Antibody Fv design against an ArnR1-like winged helix-turn-helix protein

The target was an ArnR1-like winged helix-turn-helix domain-containing protein from metagenomes, possibly a single domain of it.

Target sequence (residues unprefixed): MPLRDGAAIRRERLQMIVEIVRREPGIRVGKIRILMAMRTGLTKKRVSEYVKELLEGGLLLVDEVGHFKVV

Starting Fv (heavy H: and light L:, each numbered sequentially): VH: EVQLVESGGGLVQPGGSLRLSCAASGFTFSDYRMHWVRQAPGKGLEWVASISPSSGTTSYADSVKGRFTISADTSKNTAYLQMNSLRAEDTAVYYCARDLYWQGDKDVPFELNHLKYWGQGTLVTVSS VL: DIQMTQSPSSLSASVGDRVTITCRASQSIRIMLAWYQQKPGKAPKLLIYSGSQLASGVPSRFSGSRSGTDFTLTISSLQPEDFATYYCQQSLSTTPTFGQGTKVEIK

Here is the predicted structure of the unmutated complex.
Amino acid sequence: MPLRDGAAIRRERLQMIVEIVRREPGIRVGKIRILMAMRTGLTKKRVSEYVKELLEGGLLLVDEVGHFKVV
Amino acid sequence: EVQLVESGGGLVQPGGSLRLSCAASGFTFSDYRMHWVRQAPGKGLEWVASISPSSGTTSYADSVKGRFTISADTSKNTAYLQMNSLRAEDTAVYYCARDLYWQGDKDVPFELNHLKYWGQGTLVTVSS
Amino acid sequence: DIQMTQSPSSLSASVGDRVTITCRASQSIRIMLAWYQQKPGKAPKLLIYSGSQLASGVPSRFSGSRSGTDFTLTISSLQPEDFATYYCQQSLSTTPTFGQGTKVEIK
Repeated sequence: MPLRDGAAIRRERLQMIVEIVRREPGIRVGKIRILMAMRTGLTKKRVSEYVKELLEGGLLLVDEVGHFKVV
Repeated sequence: EVQLVESGGGLVQPGGSLRLSCAASGFTFSDYRMHWVRQAPGKGLEWVASISPSSGTTSYADSVKGRFTISADTSKNTAYLQMNSLRAEDTAVYYCARDLYWQGDKDVPFELNHLKYWGQGTLVTVSS
Repeated sequence: DIQMTQSPSSLSASVGDRVTITCRASQSIRIMLAWYQQKPGKAPKLLIYSGSQLASGVPSRFSGSRSGTDFTLTISSLQPEDFATYYCQQSLSTTPTFGQGTKVEIK
């Protein structure tokens, strides 16, 4: 089985997080971490790095009380 | 109600040392990154140092590296700035500030560095 | 270090004026910029985070926008309580940096 492009894997993981947030507006980072770990086996650290990337890029927003939403 | 109260400022000679404290209340202290920001008289804001109390992860401005140490005591809900080898250019009002966002797990810093809550500041004067 | 350059350094304006302040980053900071207001003798107050998000308790006459590495704070109709110094701050790196400030004075 050929290895997939690292950039494609990254895009898939980012898209999964966006979809998790889209399906549950107001979700908190702790639950995002759990769902991604269950689905991908990623560590909490790796998931948080992806979440931070999405926030930095403006694809997700988080409010002052920690509730996420899609932009 | 989130409150941050700085203390420990005062007059000190060049080469001297001083320790600032930031007593925090109204939130779970270990869940938020803490910052020190200073402002020399009549000048702008300068970020100095940050700490994630849960992980102990720190960052420093180049202007203070090797001279200042930020620390936190989660049992006292207090952040500290140990200032050594003080210089005249360190004269400033020193503010502590809390990051906007909850950091979550101890092993996973969530460093967004938006400074929502600020203390009233404590004046440090370095003069012979 | 990421340099943040504000313009203008100061401006004079009247109540009711539309005021714009610009902050330019020396490199990409994506959307990771905050705006603060500071009045004499007081601590800074967060106005805008993540480039355009209004902090709680901040009047809606304040807004932020981005074009590349240029960020703009706009006050749509200046009020007497808005005469203050404004700072931008990049929040992308582990070593945040502030702009030098823009003083908004009464004309």

All structures and binding outcomes here came from computation, not experiment.

The first variant changed V to P at position H:108, which lay against K44 and K45, and I to N at L:31, which touched E56, G57 and G58. It was predicted to bind far worse. L:N31 formed new backbone-directed hydrogen bonds, but H:P108 lost contact and the H:D105–K44 salt bridge disappeared. Proline may have distorted CDR-H3.

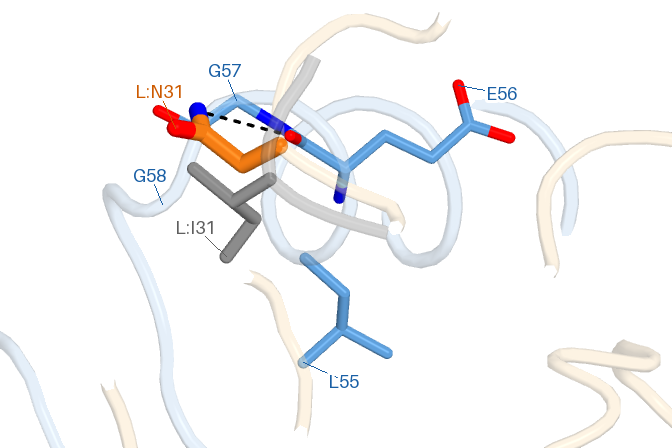
I to N at L:31 near E56–G58, with the old side chain gray, the new one orange and the target blue. In every panel, a dashed line is a polar contact in that particular model; a bond that most other predictions lack is treated as absent in the text.

Next came D to S at H:105, R to Y at L:30, I to R at L:31 and Q to H at L:53. The old residues contacted K44, E56, E56–G58 and L61, respectively. Predicted binding was greatly reduced. No reliable complex emerged, perhaps because two salt bridges were removed at once.

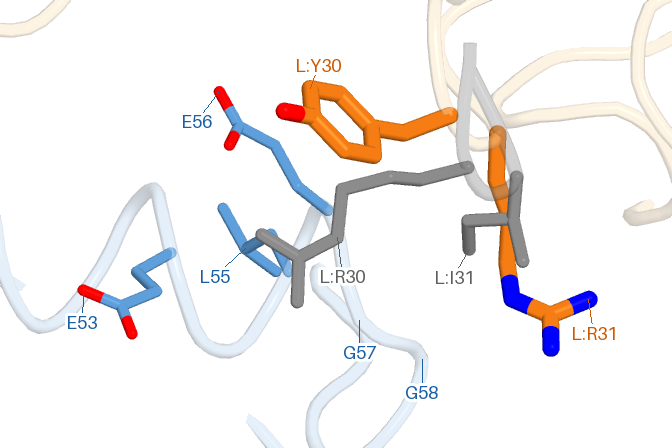
I to R at L:31 and R to Y at L:30, near E53 and E56.

Changes of L to Y at H:100 and Y to L at framework position L:49 replaced two residues resting on E64. Predicted binding was essentially unchanged. H:Y100 reached D63 as well, possibly offsetting the loss of L:49's contact and the H:K116–E64 salt bridge. The parent sequence stayed.

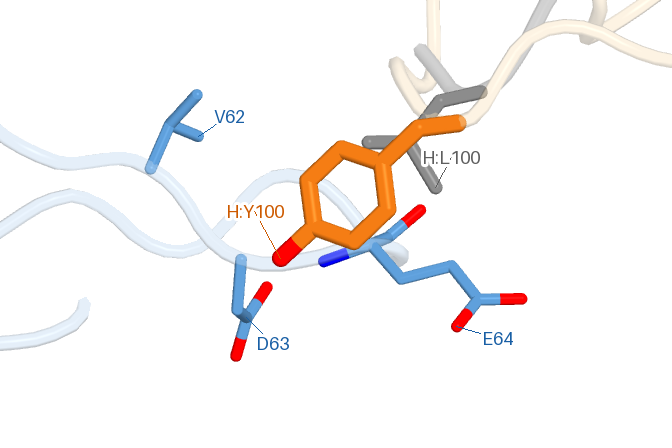
L to Y at H:100, beside V62–E64.

Another variant combined E to D at H:111, L to F at H:112, R to G at L:30 and I to F at L:31. The heavy-chain pair had touched K52 and L55, L:R30 had formed a salt bridge with E56, and L:I31 had touched E56–G58. It was predicted to bind better and became the parent sequence. In a shifted pose, H:D111 paired with K52, H:F112 covered K52, L55 and E56, and L:F31 kept the backbone hydrogen bond to E56. Closer coverage of this helix probably outweighed losing the L:30 salt bridge, though no change was tested alone.

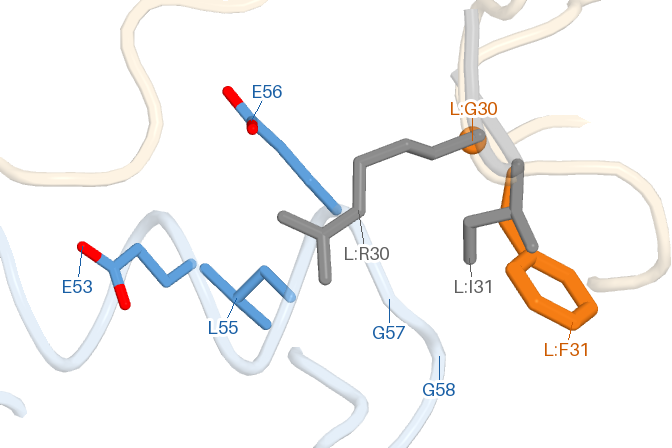
I to F at L:31 and R to G at L:30, near E56–G58.

F to L at H:110, a residue nestled among V29, L55, V62 and F68, was tried with F to N at L:31, beside G57 and G58. V to P at H:108 and T to V at L:94 altered residues with little or no contact. This variant was much less likely to bind, by the model, and found no dependable pose. Leucine may have underfilled the hydrophobic patch.

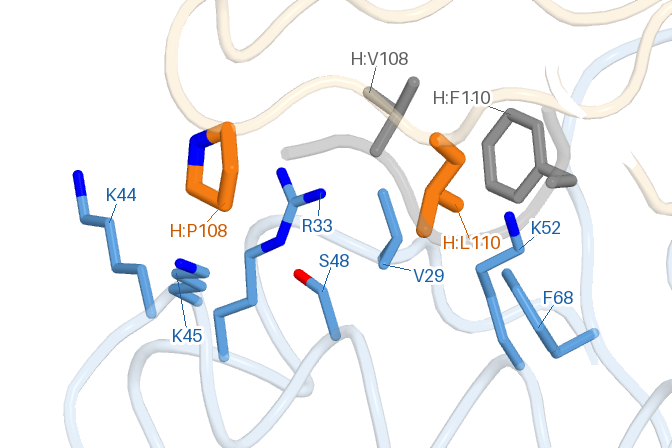
F to L at H:110 and V to P at H:108, with V29, R33 and F68.

L to V at H:100, Y to Q at L:49 and S to F at L:56 altered three neighbours of E64, while D to I at H:105 replaced the partner of R33. The set was predicted to weaken binding sharply. Its placement was uncertain, plausibly because isoleucine and phenylalanine could not supply the former polar bonds.

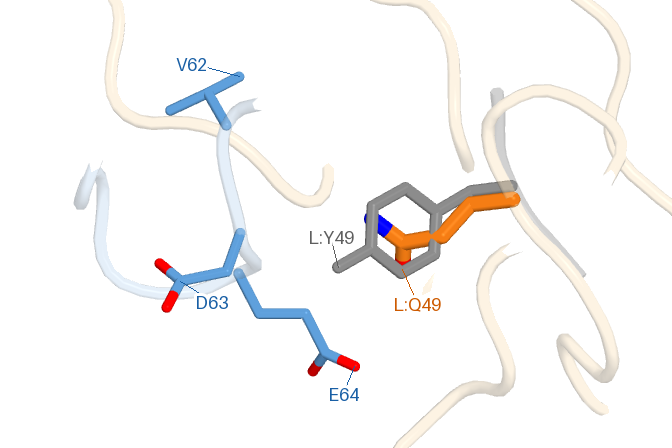
Y to Q at L:49, overlaid on the parent's pose near V62–E64.

The following variant made V to S at H:108, P to D at H:109, F to I at H:110 and F to V at L:31. H:V108 had grazed R33, H:P109 had touched V29, S48, V51 and K52, H:F110 had filled the hydrophobic patch, and L:F31 had covered G57 and G58. It was predicted to bind far more weakly. The pose moved, H:D109 lost contact and H:I110 reached only S48 and V51, suggesting that the proline–phenylalanine pair had anchored the loop.

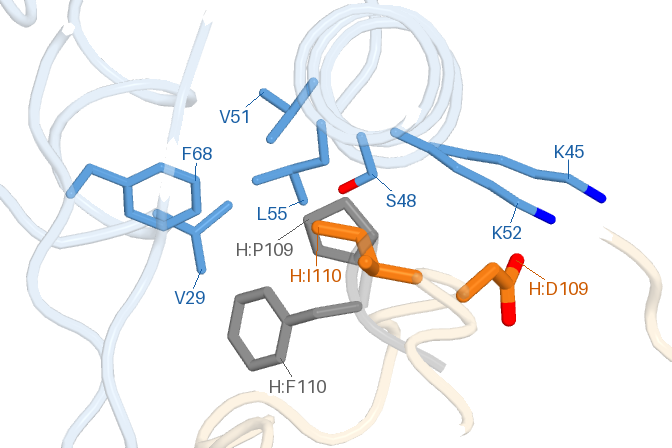
F to I at H:110 and P to D at H:109, near V29, V51 and F68.

L to Y at H:100, D to P at H:105, D to Y at H:107 and P to M at H:109 came together. The old residues met E64, R33, the R33/K45/S48 surface and the V29/V51 patch, respectively. Predicted binding was heavily reduced, with no trustworthy pose. Relocating a proline and removing two acids probably disrupted CDR-H3's fit.

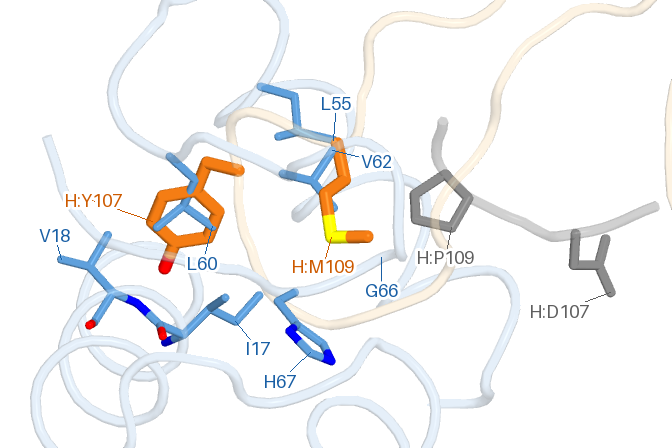
D to Y at H:107 and P to M at H:109, overlaid on the parent's pose with L55, V62 and G66.

F to R at H:112 replaced the ring over K52, L55 and E56. With it came K to S at H:116 and Y to D at L:49, both contacting E64, and G to L at L:30, which grazed E56. The variant was predicted to bind much worse and could not be placed reliably. Arginine near K52 and aspartate near E64 may have caused repulsion.

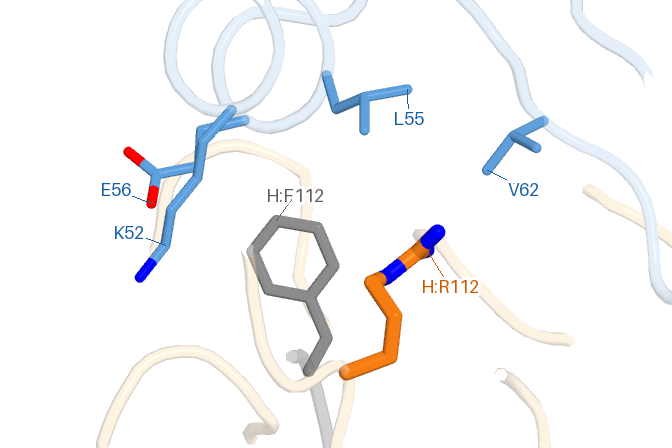
F to R at H:112, overlaid on the parent's pose near K52, L55 and E56.

Two lysines were then introduced: W to K at H:102, which had no stable contact, and L to K at L:92, which lay against E56. This variant was predicted to bind more tightly and became the parent sequence. L:K92 added a salt bridge to E56, a likely contributor, while H:K102 made no lasting contact. H:Y101 also gained contacts with D63 and E64, and H:D107 moved toward R28.

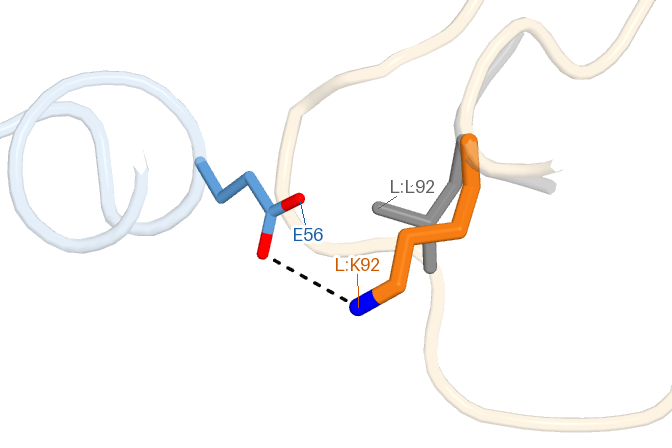
L to K at L:92, beside E56.

The next changes were D to E at H:105, D to L at H:107, P to Y at H:109 and M to K at L:32. The aspartates had paired with R33 and R28, the proline had touched V29, S48 and V51, and the methionine had touched E56. By the model, binding became far less likely. No convincing pose formed, perhaps because tyrosine was too bulky for the proline's site.

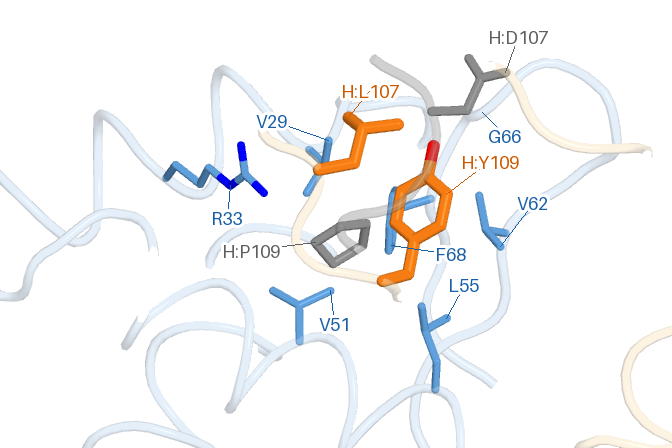
P to Y at H:109 and D to L at H:107, overlaid on the parent's pose with V29, R33 and V51.

D to F at H:107, the partner of R28, accompanied Y to R at L:49, which rested on D63 and E64. The pair was predicted to weaken binding greatly. H:F107 touched R28 and V65 without a salt bridge, and L:R49 bonded to the V62 backbone instead of pairing with either acid. Both losses probably mattered.

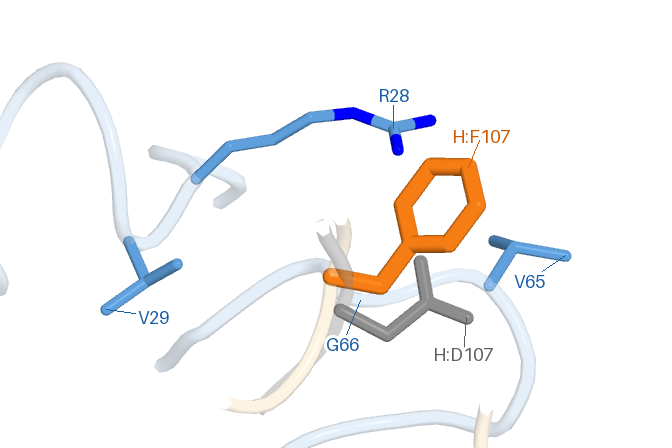
D to F at H:107, near R28, V65 and G66.

K to M at H:116, which formed a salt bridge with E64, was combined with F to N at L:31, over G57 and G58. Predicted binding was strongly reduced. H:M116 only grazed E64, and L:N31 kept its backbone bond but left G57, suggesting that both charge pairing and coverage counted.

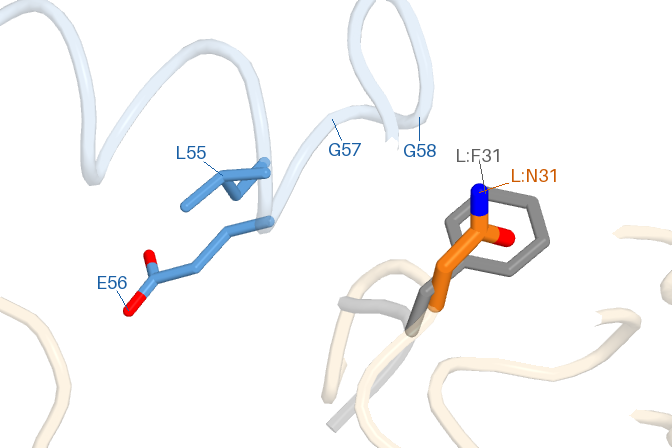
F to N at L:31, beside E56–G58.

F to L at that same L:31 site was paired with A to L at L:55, which scarcely reached E64. The variant was predicted to bind much more weakly. L:L31 lost G57 and the backbone bond to E56, while L:L55 gained nothing. Hydrophobicity alone apparently did not replace the ring.

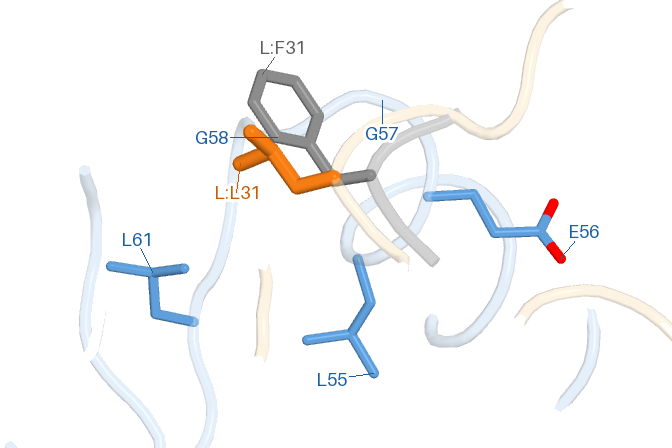
F to L at L:31, near E56–G58 and L61.

G to E at H:104 and T to P at L:95 altered residues without stable contacts, alongside V to S at H:108, which touched V62, and M to L at L:32, which touched E56. Predicted binding was improved, and this became the parent sequence. H:E104 reached V29, L:L32 stayed on E56, and H:D107 returned to R33, K45 and S48. A better-seated loop may explain the gain, but no single change could be credited.

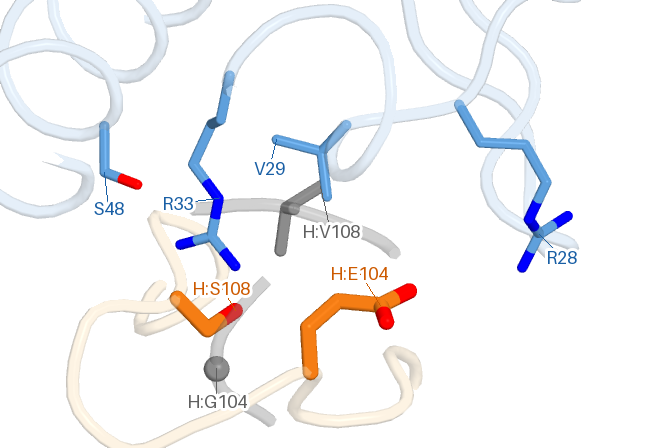
V to S at H:108 and G to E at H:104, with the old binder overlaid on the new pose near V29, R33 and S48.

L to Y at H:100, beside E64, was tried with D to E at H:105, D to S at H:111 and F to E at L:31. The aspartates had paired with R33/K44 and K52, and the phenylalanine had covered G57 and G58. The variant was predicted to bind far worse. H:E105 lost contact, H:S111 offered K52 only a hydrogen bond, and L:E31 left G57. The missing salt bridges were a likely cause.

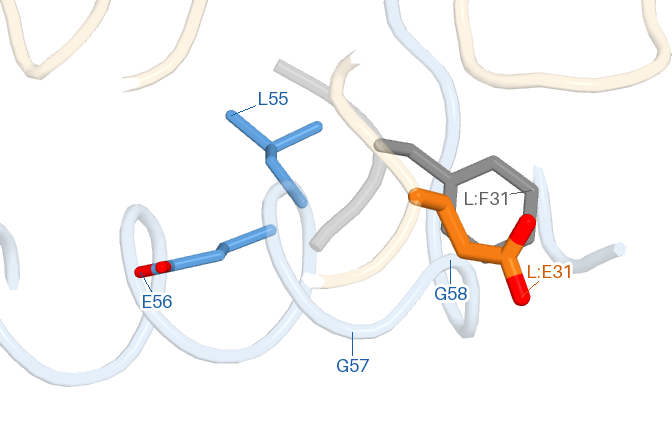
F to E at L:31, beside E56–G58.

The best design was the parent sequence carrying H:E104 and all earlier retained changes. It had a confidently modelled interface and was predicted to bind far better than the start.

Final sequence: VH: EVQLVESGGGLVQPGGSLRLSCAASGFTFSDYRMHWVRQAPGKGLEWVASISPSSGTTSYADSVKGRFTISADTSKNTAYLQMNSLRAEDTAVYYCARDLYKQEDKDSPFDFNHLKYWGQGTLVTVSS VL: DIQMTQSPSSLSASVGDRVTITCRASQSIGFLLAWYQQKPGKAPKLLIYSGSQLASGVPSRFSGSRSGTDFTLTISSLQPEDFATYYCQQSKSTPPTFGQGTKVEIK

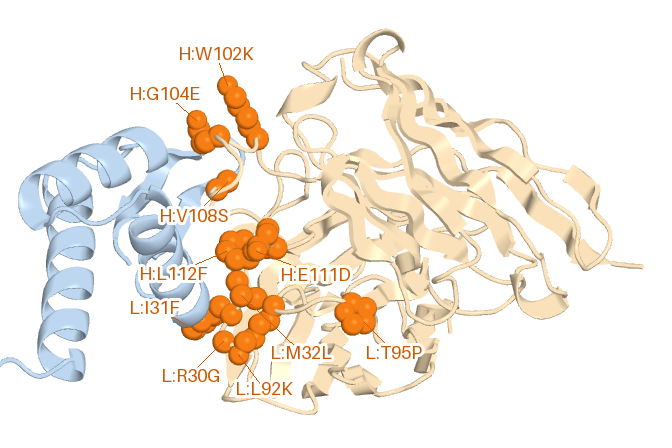
The final complex, with the target pale blue, the binder pale orange and side chains differing from the start as orange spheres.

The predictions favored a nonpolar core of H:P109, H:F110 and H:F112 over V29, V51, L55, V62 and F68. Around it, they favored aspartates at H:105, H:107 and H:111 facing the basic R33, K44, K45 and K52, and lysines at L:92 and H:116 facing E56 and E64. Aromatic side chains suited the edges, with L:F31 over G57 and G58, and H:Y101 and L:Y49 along V62–E64, where L:S56 added hydrogen bonds. Although changes were always tested in groups, the predictions argued against replacing the core residues or L:F31, adding prolines to CDR-H3, and removing or lengthening its aspartates.